# Designing an antibody Fv against ENY2

The helical face of ENY2, a transcription and mRNA export factor from flowering plants, mixes glutamates and arginines with exposed hydrophobic side chains. A binder has to cover the nonpolar patches while giving partners to the charges it shields from water.

Target sequence: MSHSHKLVIKRSSMSRPPPPPPTTNKDQQHQNPSLQEINIKLIQSGEKERLKELLRERLLECGWIDEMKALCRAFTRKKGRNNVTVDDLVHVISPKGRASVPNSVKAELLQRIRAFLASTAD

Starting Fv: VH: QVQLQQSGPEDVKPGASVKISCKASGYISDYVSPLWNWVKQSPGKGLEWLAHITTFGLEKYNPSLKSRATLTVDKSSSTVYLELRSLTSEDSSVYYCARYEIISSYSIEHYWGQGTTVTVSS VL: DIVMTQTPSSLPVSLGDQASISCRSSQSLFVPFFGNDLEWYLQKPGQSPKLLIYKASNRFSGVPDRFSGSGSGTDFTLKISRVEAEDLGIYYCFQRLYRPHTFGAGTKLELK

Backbone model:
Amino acid sequence: MSHSHKLVIKRSSMSRPPPPPPTTNKDQQHQNPSLQEINIKLIQSGEKERLKELLRERLLECGWIDEMKALCRAFTRKKGRNNVTVDDLVHVISPKGRASVPNSVKAELLQRIRAFLASTAD
Amino acid sequence: QVQLQQSGPEDVKPGASVKISCKASGYISDYVSPLWNWVKQSPGKGLEWLAHITTFGLEKYNPSLKSRATLTVDKSSSTVYLELRSLTSEDSSVYYCARYEIISSYSIEHYWGQGTTVTVSS
Amino acid sequence: DIVMTQTPSSLPVSLGDQASISCRSSQSLFVPFFGNDLEWYLQKPGQSPKLLIYKASNRFSGVPDRFSGSGSGTDFTLKISRVEAEDLGIYYCFQRLYRPHTFGAGTKLELK
Repeated sequence: MSHSHKLVIKRSSMSRPPPPPPTTNKDQQHQNPSLQEINIKLIQSGEKERLKELLRERLLECGWIDEMKALCRAFTRKKGRNNVTVDDLVHVISPKGRASVPNSVKAELLQRIRAFLASTAD
Repeated sequence: QVQLQQSGPEDVKPGASVKISCKASGYISDYVSPLWNWVKQSPGKGLEWLAHITTFGLEKYNPSLKSRATLTVDKSSSTVYLELRSLTSEDSSVYYCARYEIISSYSIEHYWGQGTTVTVSS
Repeated sequence: DIVMTQTPSSLPVSLGDQASISCRSSQSLFVPFFGNDLEWYLQKPGQSPKLLIYKASNRFSGVPDRFSGSGSGTDFTLKISRVEAEDLGIYYCFQRLYRPHTFGAGTKLELK
């Protein structure tokens, strides 16, 4: 699973049309003008889908799926099986999932983004 | 093409340690995301996954190693090392390295070393 | 540990035969968005293993189209439509979803 970028493209094809460009006033988007430009470059080049595929592969390799299953089981045991909804799990597990991504994975993704931006700055 | 070259055979006594190297040569892109694997094959037996590591330090080990193994990566030389400690006759095997890469075109590459024979004799 | 059960353990063939090798995992290898995390490897005599199939059905680069993988969940099959001499060796299935990652015991494809 997750060894092929081709398959992940289909799964991560939650590609929606990019949001409309923000309505520009002089300082409304200053925290994001370069971030918005970076995101557009990643989307248009296909690099964002490749980064998602790398993330999926690294989450598999680091045991993130096993950890999330364990968190779900622990939460279900604590609340009782009949008292747990999907929304409960999503609400509780999502922040823990984001927090449990190893720093080494974040560093690898960041380096890939930096290398991509350097290659396109010319 | 990338080629993986492993260090030569080892003849050792029980209780000793060995350190096997696996060096990647050939064209290696700055854009690669390598995952290095080690796999054991005992005479007349099948394959056993031992461990994997990324250049960003994401590492996992098979519990069957009983904490007797350490992987290290030298990124500057594209070399990974497997150190096995407290060897017994059960460790007599061929040890393979393999390298999995996610490349920039949404494809994968997968390479194997030639194997390193370790013989533990009493 | 996830047990990967391969059948048969030995498969005698004549060149040109169709060959079929089964691999069953003790737990499902399907994860939404990750797919079926099953690989097939061939180890020819005196050589290192080589990847043939990843994610259950995708042929690795350079693998002839006479090889095909199929199946989902717990039951997987590797087929060779017309066996050639270079196909002889030991075939392994491998799962990477659960740790430790585990191989099947192997299926030796050999001449009758």

All structures and binding effects here are computed, and none is measured. H: and L: mark the antibody's heavy and light chains, and unprefixed residues belong to ENY2. Numbering is sequential along each chain. Each variant is built on the current lead, initially the starting Fv, and compared with it.

## 1. H:L35->I and H:Y106->V

Predicted binding is weaker, and neither change is kept. H:L35 in CDR-H1 rests against E61, while H:Y106 in CDR-H3 has no consistent partner. The variant cannot be placed reliably on the target, so the cause is unclear.

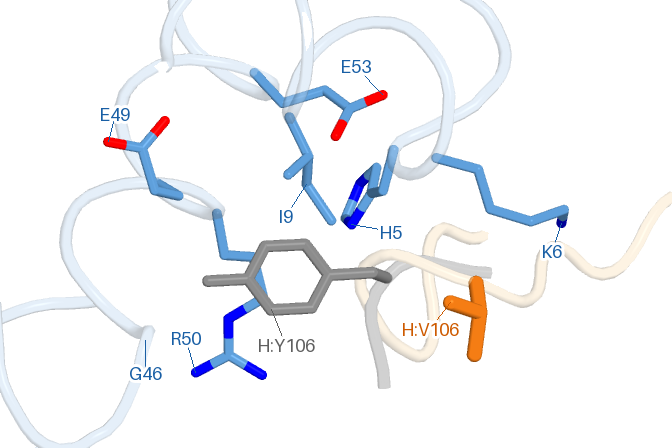
H:Y106->V on the earlier pose near E49, R50 and E53, with the old side chain gray, the new one orange and target residues blue. In every panel, a dashed line is a polar contact in that particular model; the text follows the consensus of the predictions, so the two can differ.

## 2. H:Y31->H and H:I108->P

This pair makes predicted binding far weaker and is dropped. H:Y31 covers A115 and F116, whereas H:I108 makes no lasting contact. The variant's pose is uncertain, but histidine may cover that nonpolar patch poorly, or proline may distort CDR-H3.

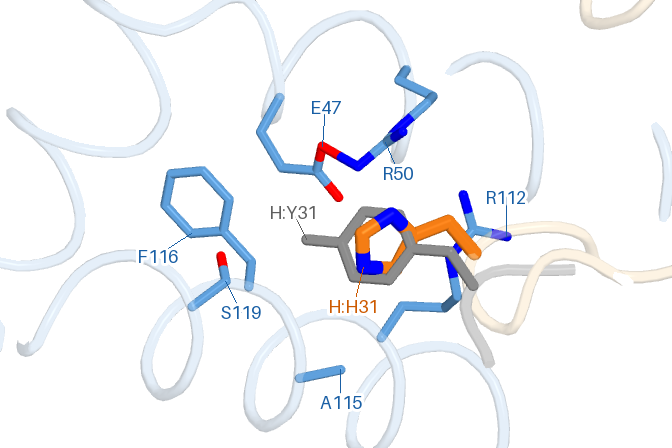
H:Y31->H on the earlier pose, near R112, A115 and F116.

## 3. H:Y100->R and H:I108->R

Predicted binding is stronger, and the variant becomes the current lead. Where isoleucine had no regular partner, H:R108 forms salt bridges with E53 and E57. H:R100 gives up tyrosine's packing on E57 and only grazes E61. Elsewhere, L:D37 and L:R96 settle against L60, and H:I102 leaves L54. Pairing with glutamates one helical turn apart plausibly explains the gain, though neither arginine is tested alone.

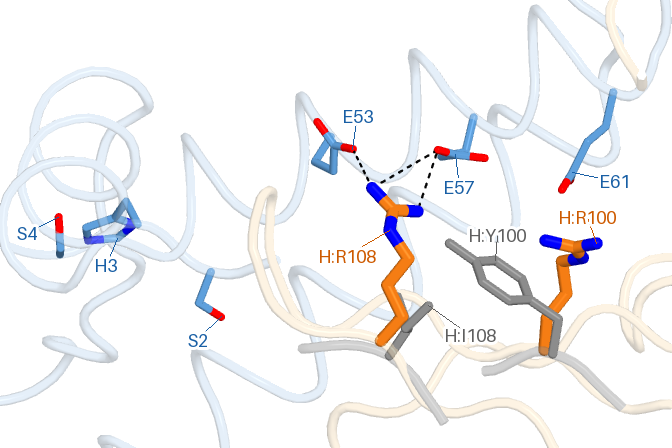
H:I108->R and H:Y100->R with E53, E57 and E61.

## 4. H:I103->A and L:R96->N

The current lead stays, since predicted binding is far weaker. H:I103 only brushes R50, but L:R96 in CDR-L3 forms salt bridges with E57 and E61 and lies against L60. Short, neutral asparagine cannot replace those bridges. That is the likelier cause, although there is no dependable pose to confirm it.

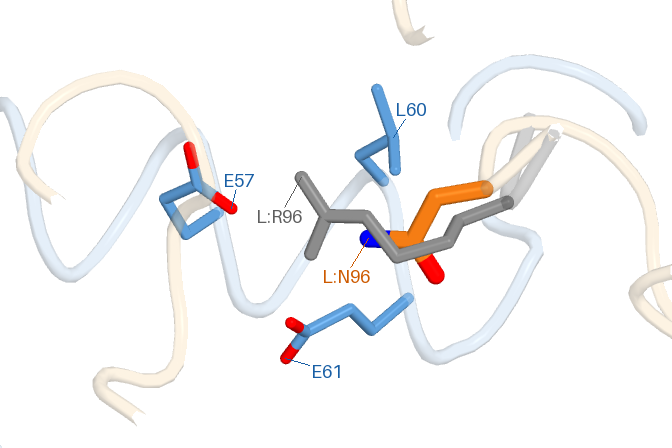
L:R96->N on the earlier pose, beside E57, L60 and E61.

## 5. H:I102->V and H:S105->P

These CDR-H3 changes give stronger predicted binding and are carried forward. Valine keeps isoleucine's packing on E53 and E57. Proline trades serine's hydrogen bond to E53 for packing against it, and neighboring H:S104 now meets R50. The proline ring may hold the loop in a shape that fits the helix.

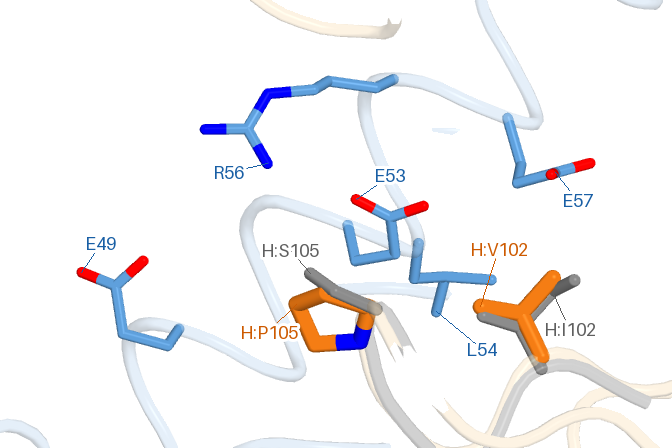
H:I102->V and H:S105->P near E53, L54 and E57.

## 6. H:Y27->V and H:S29->T

Predicted binding is essentially unchanged, so the current lead stands. Neither CDR-H1 position engages the target consistently, before or after, which probably explains the tolerance.

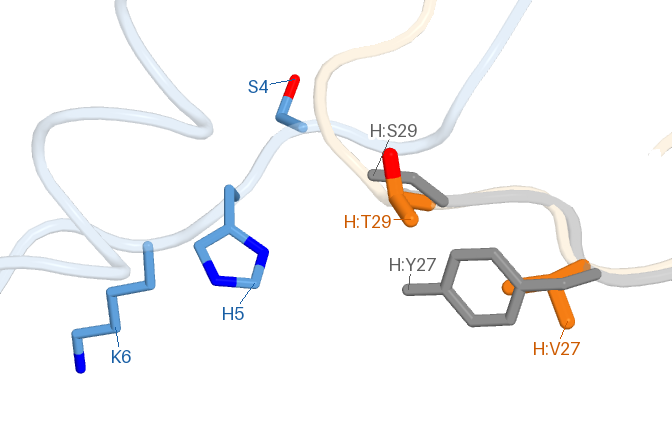
H:S29->T and H:Y27->V with target S4, H5 and K6.

## 7. H:F56->G and H:K60->W

The variant is set aside with weaker predicted binding. In CDR-H2, H:F56 spreads across S104, A107, E108 and Q111, and H:K60 lies on C62. Neither replacement holds a contact. The pose moves: H:S33 exchanges L54 and R112 for a hydrogen bond to E108, and H:L58 leaves C62. Lost packing at either changed position could be responsible.

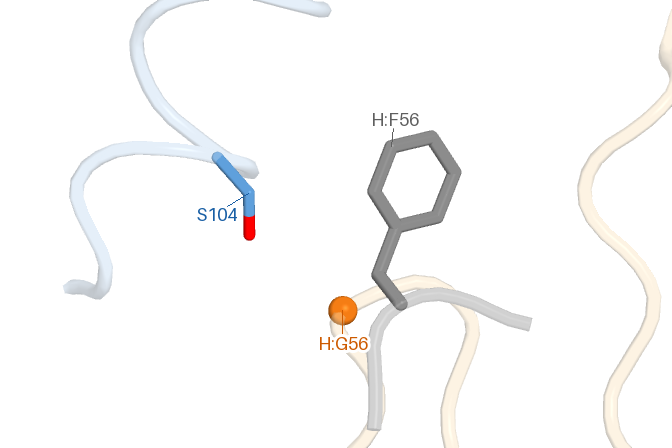
H:F56->G near S104, with the old binder laid onto the new pose.

## 8. H:L35->T and H:S104->G

Binding is predicted to be stronger, and both changes join the current lead. Threonine preserves leucine's packing on E61 and adds hydrogen bonds to R58 and E61, suggesting that a small hydroxyl side chain suits this charged spot. Glycine only skims R50, where serine packed, but its flexibility may contribute too. H:S33 gains a hydrogen bond to E108 and L:F33 meets R56, while L:D37 loosens from L60 and L:K55 approaches the like-charged R56.

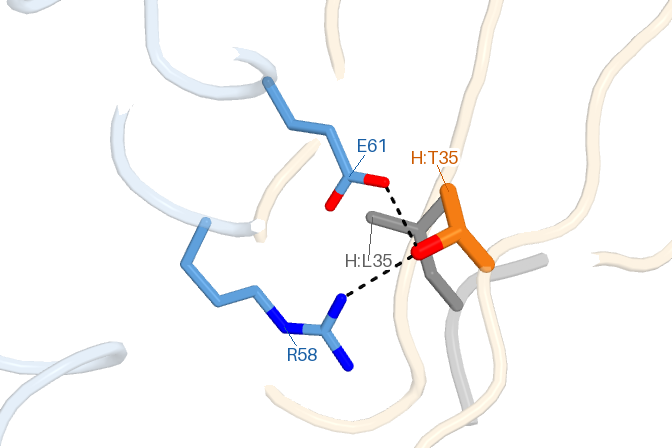
H:L35->T with R58 and E61.

## 9. L:D37->Q and L:R99->M

Stronger predicted binding makes this the current lead. Glutamine lies against L60, which aspartate scarcely reaches. Methionine loses arginine's hydrogen bond to the C62 backbone, keeps the bond from its own backbone to D66, and packs along E61 and D66. L:K55 no longer crowds R56, and L:F33 loses its packing there. Both changes replace charge with neutral contact surface, suggesting that fit can matter more than charge even beside acidic residues.

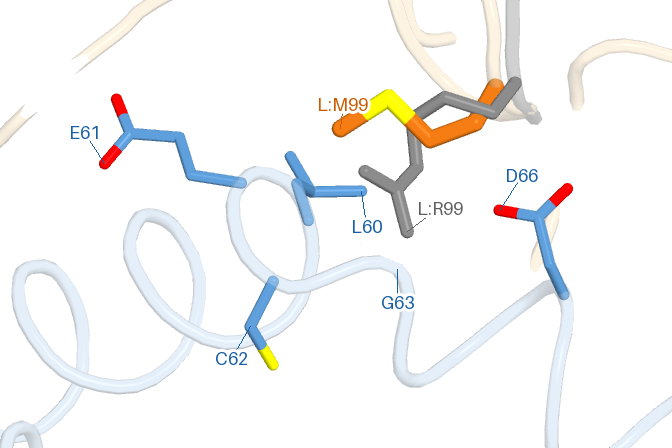
L:R99->M near E61, C62 and D66.

## 10. H:D30->P and H:E109->K

There is little difference in predicted binding, and the pair is not adopted. Neither position has a regular target partner in either form. Making the antibody more positive away from the contacts appears to offer little.

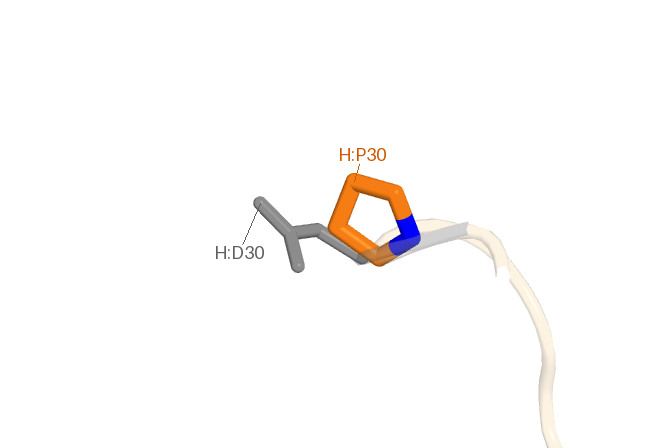
H:D30->P, with no target residue close enough to draw.

## 11. H:F56->I and L:F33->P

Predicted binding holds about level, leaving the current lead in place. Isoleucine covers S104, V105 and E108 instead of A107, E108 and Q111. Proline retains the hydrogen bond from the L:F33 backbone to R56. Nearby, H:Y31 moves from A115 to E47, H:L58 moves from E61 to P102, and H:S33 loses its backbone bond to R58. An aromatic ring seems dispensable at both changed positions, though opposing effects could cancel.

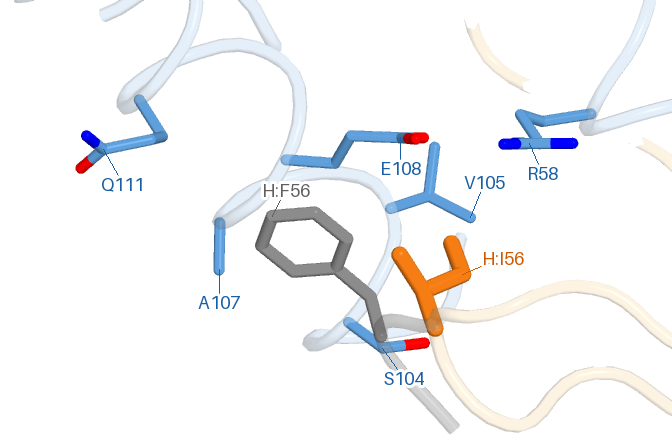
H:F56->I among S104, V105, A107, E108 and Q111.

## 12. H:P105->S and L:K55->T

Predicted binding comes out weaker, so both are discarded. Serine loses proline's packing on E53, and threonine in CDR-L2 loses lysine's salt bridge to it. As the antibody shifts, H:V102 also leaves E53 for L54, and L:Y98 leaves I65. Poorer engagement of E53 is a plausible cause, with neither change isolated.

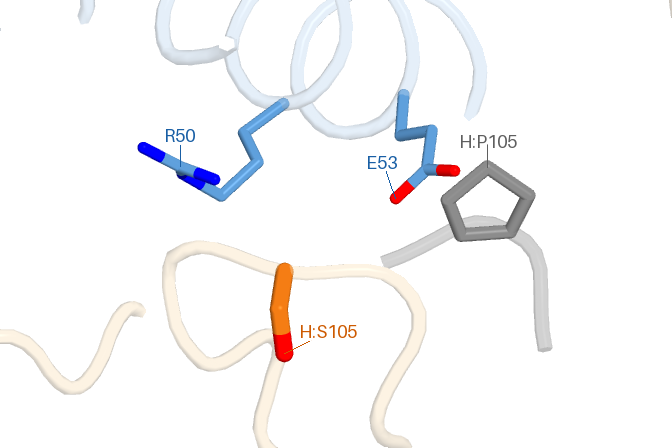
H:P105->S near R50 and E53, with the old binder laid onto the new pose.

## 13. H:I103->L and L:V31->M

The variant is comparable in predicted binding and is not kept. Leucine, like isoleucine, only brushes R50. The longer methionine in CDR-L1 packs against I65, which valine hardly reaches, but the added contact brings no evident benefit.

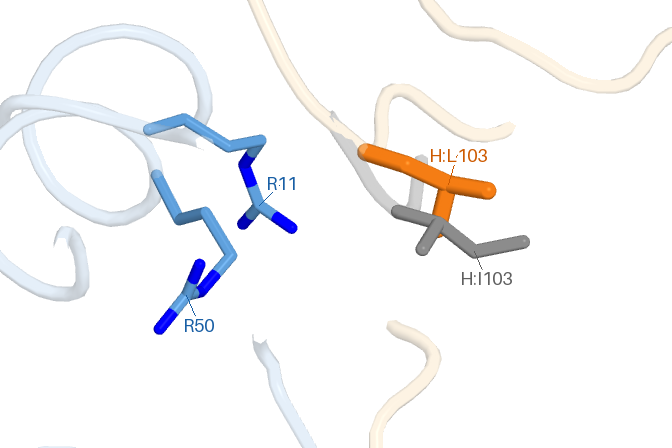
H:I103->L with R11 and R50.

## 14. H:T54->D and L:Y98->F

Far weaker predicted binding rules this pair out. H:T54 rests on R58, yet aspartate makes no stable contact despite its complementary charge. L:Y98 covers I65, D66 and K69, whereas phenylalanine only grazes D66. In the altered pose, H:H52 loses its hydrogen bond to the E61 backbone. Aspartate may be costly to desolvate here, or the tyrosine hydroxyl may help seat its ring among charged neighbors.

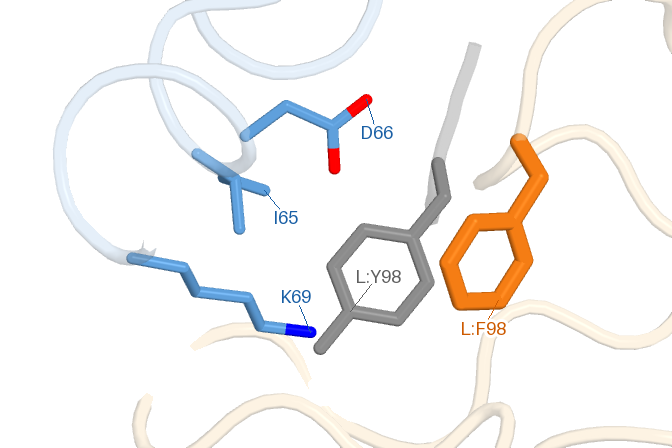
L:Y98->F with I65, D66 and K69.

## 15. H:S33->D and H:F56->Y

Predicted binding is much weaker, and the current lead is retained. Aspartate turns serine's hydrogen bond with R112 into a salt bridge, but also sits near the negative E108. Tyrosine keeps phenylalanine's partners. The pose changes, separating L:Y98 from I65 and K69, and L:Q27 from K69. Repulsion from E108 may outweigh the new bridge, although the added tyrosine hydroxyl could also matter.

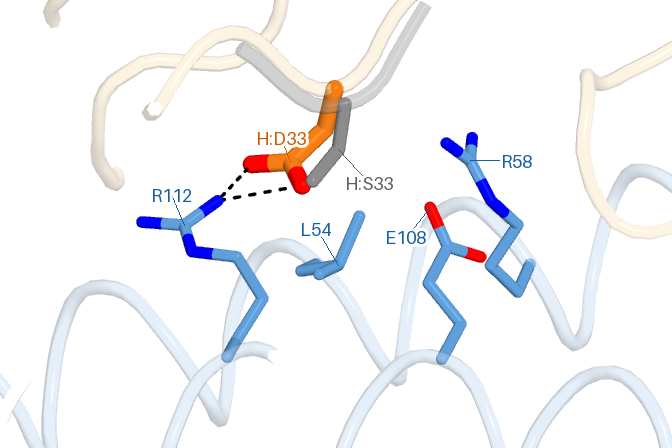
H:S33->D among L54, R58, E108 and R112.

## 16. H:F56->N and H:L58->F

Together these yield weaker predicted binding and are left behind. Asparagine swaps the ring's packing for hydrogen bonds to R58, E108 and the S104 backbone, and rests on S104 and V105. H:F58 keeps C62 but trades E61 for P102. The antibody repositions, breaking the salt bridge from H:R108 to E57 and the contact of H:Y31 with A115. The new local bonds apparently fail to repay these losses.

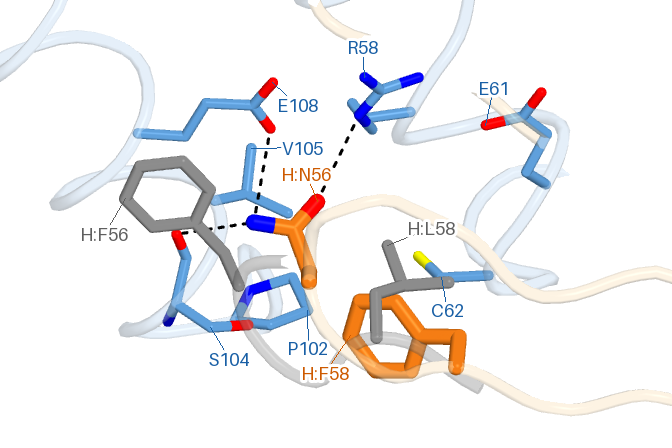
H:F56->N and H:L58->F near R58, C62, P102, S104 and E108.

## 17. H:F56->M and H:P105->M

Binding is predicted to be weaker, and neither methionine is adopted. The pose shifts, with H:M56 keeping A107 and E108 but missing Q111. H:M105 only skims E53 and R56, whereas proline sits against E53. Flexible side chains may define these surfaces less well than the rings they replace.

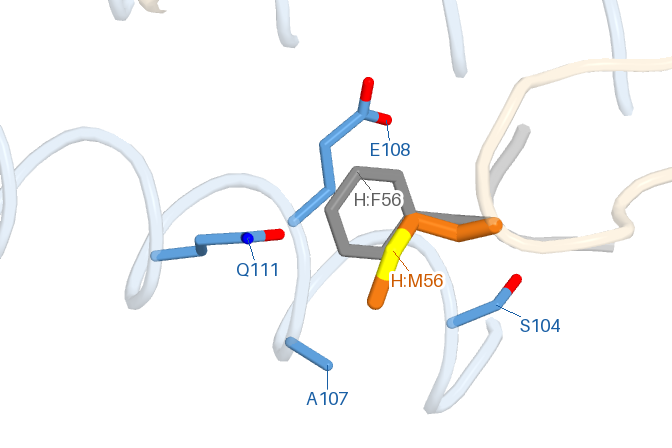
H:F56->M with S104, A107, E108 and Q111.

## What ENY2 wants from a binder

The best design is variant 9, with far stronger predicted binding than the start and a confidently modelled interface. It carries H:L35->T, H:Y100->R, H:I102->V, H:S104->G, H:S105->P, H:I108->R, L:D37->Q and L:R99->M.

Final Fv: VH: QVQLQQSGPEDVKPGASVKISCKASGYISDYVSPTWNWVKQSPGKGLEWLAHITTFGLEKYNPSLKSRATLTVDKSSSTVYLELRSLTSEDSSVYYCARREVIGPYSREHYWGQGTTVTVSS VL: DIVMTQTPSSLPVSLGDQASISCRSSQSLFVPFFGNQLEWYLQKPGQSPKLLIYKASNRFSGVPDRFSGSGSGTDFTLKISRVEAEDLGIYYCFQRLYMPHTFGAGTKLELK

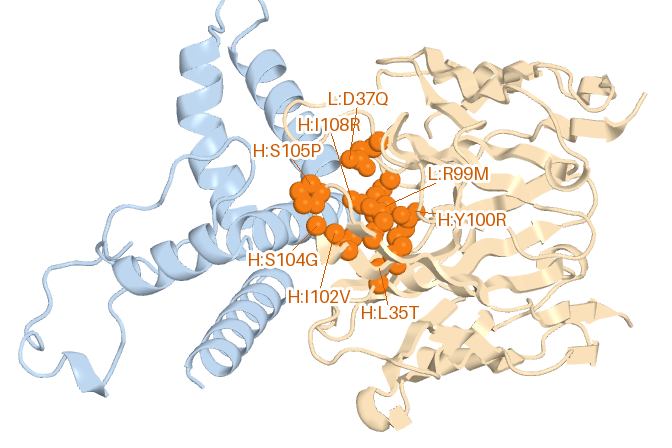
The final complex, with ENY2 pale blue, the antibody pale orange and side chains that differ from the start as orange spheres.

Because the changes come in pairs, preferences at single positions are inferences. The predictions favor positive side chains directly against the acidic stripe of E53, E57 and E61, supplied by H:R108, L:R96 and L:K55, with compact packing on E53 from H:V102 and H:P105. Where target arginines and glutamates adjoin, they favor small, neutral polar residues: H:S33, H:T35 and H:T54.

Around this center, they favor close packing by uncharged side chains: H:Y31 on A115, L:F34 and L:Q37 on L60, L:Y98 across I65 to K69, and L:M99 along E61 and D66. The surface around E108 suits H:F56, with isoleucine apparently tolerated.

The predictions disfavor removing the salt bridges to the acidic stripe, putting aspartate in place of H:S33 or H:T54, and gaining local hydrogen bonds at the cost of the overall pose.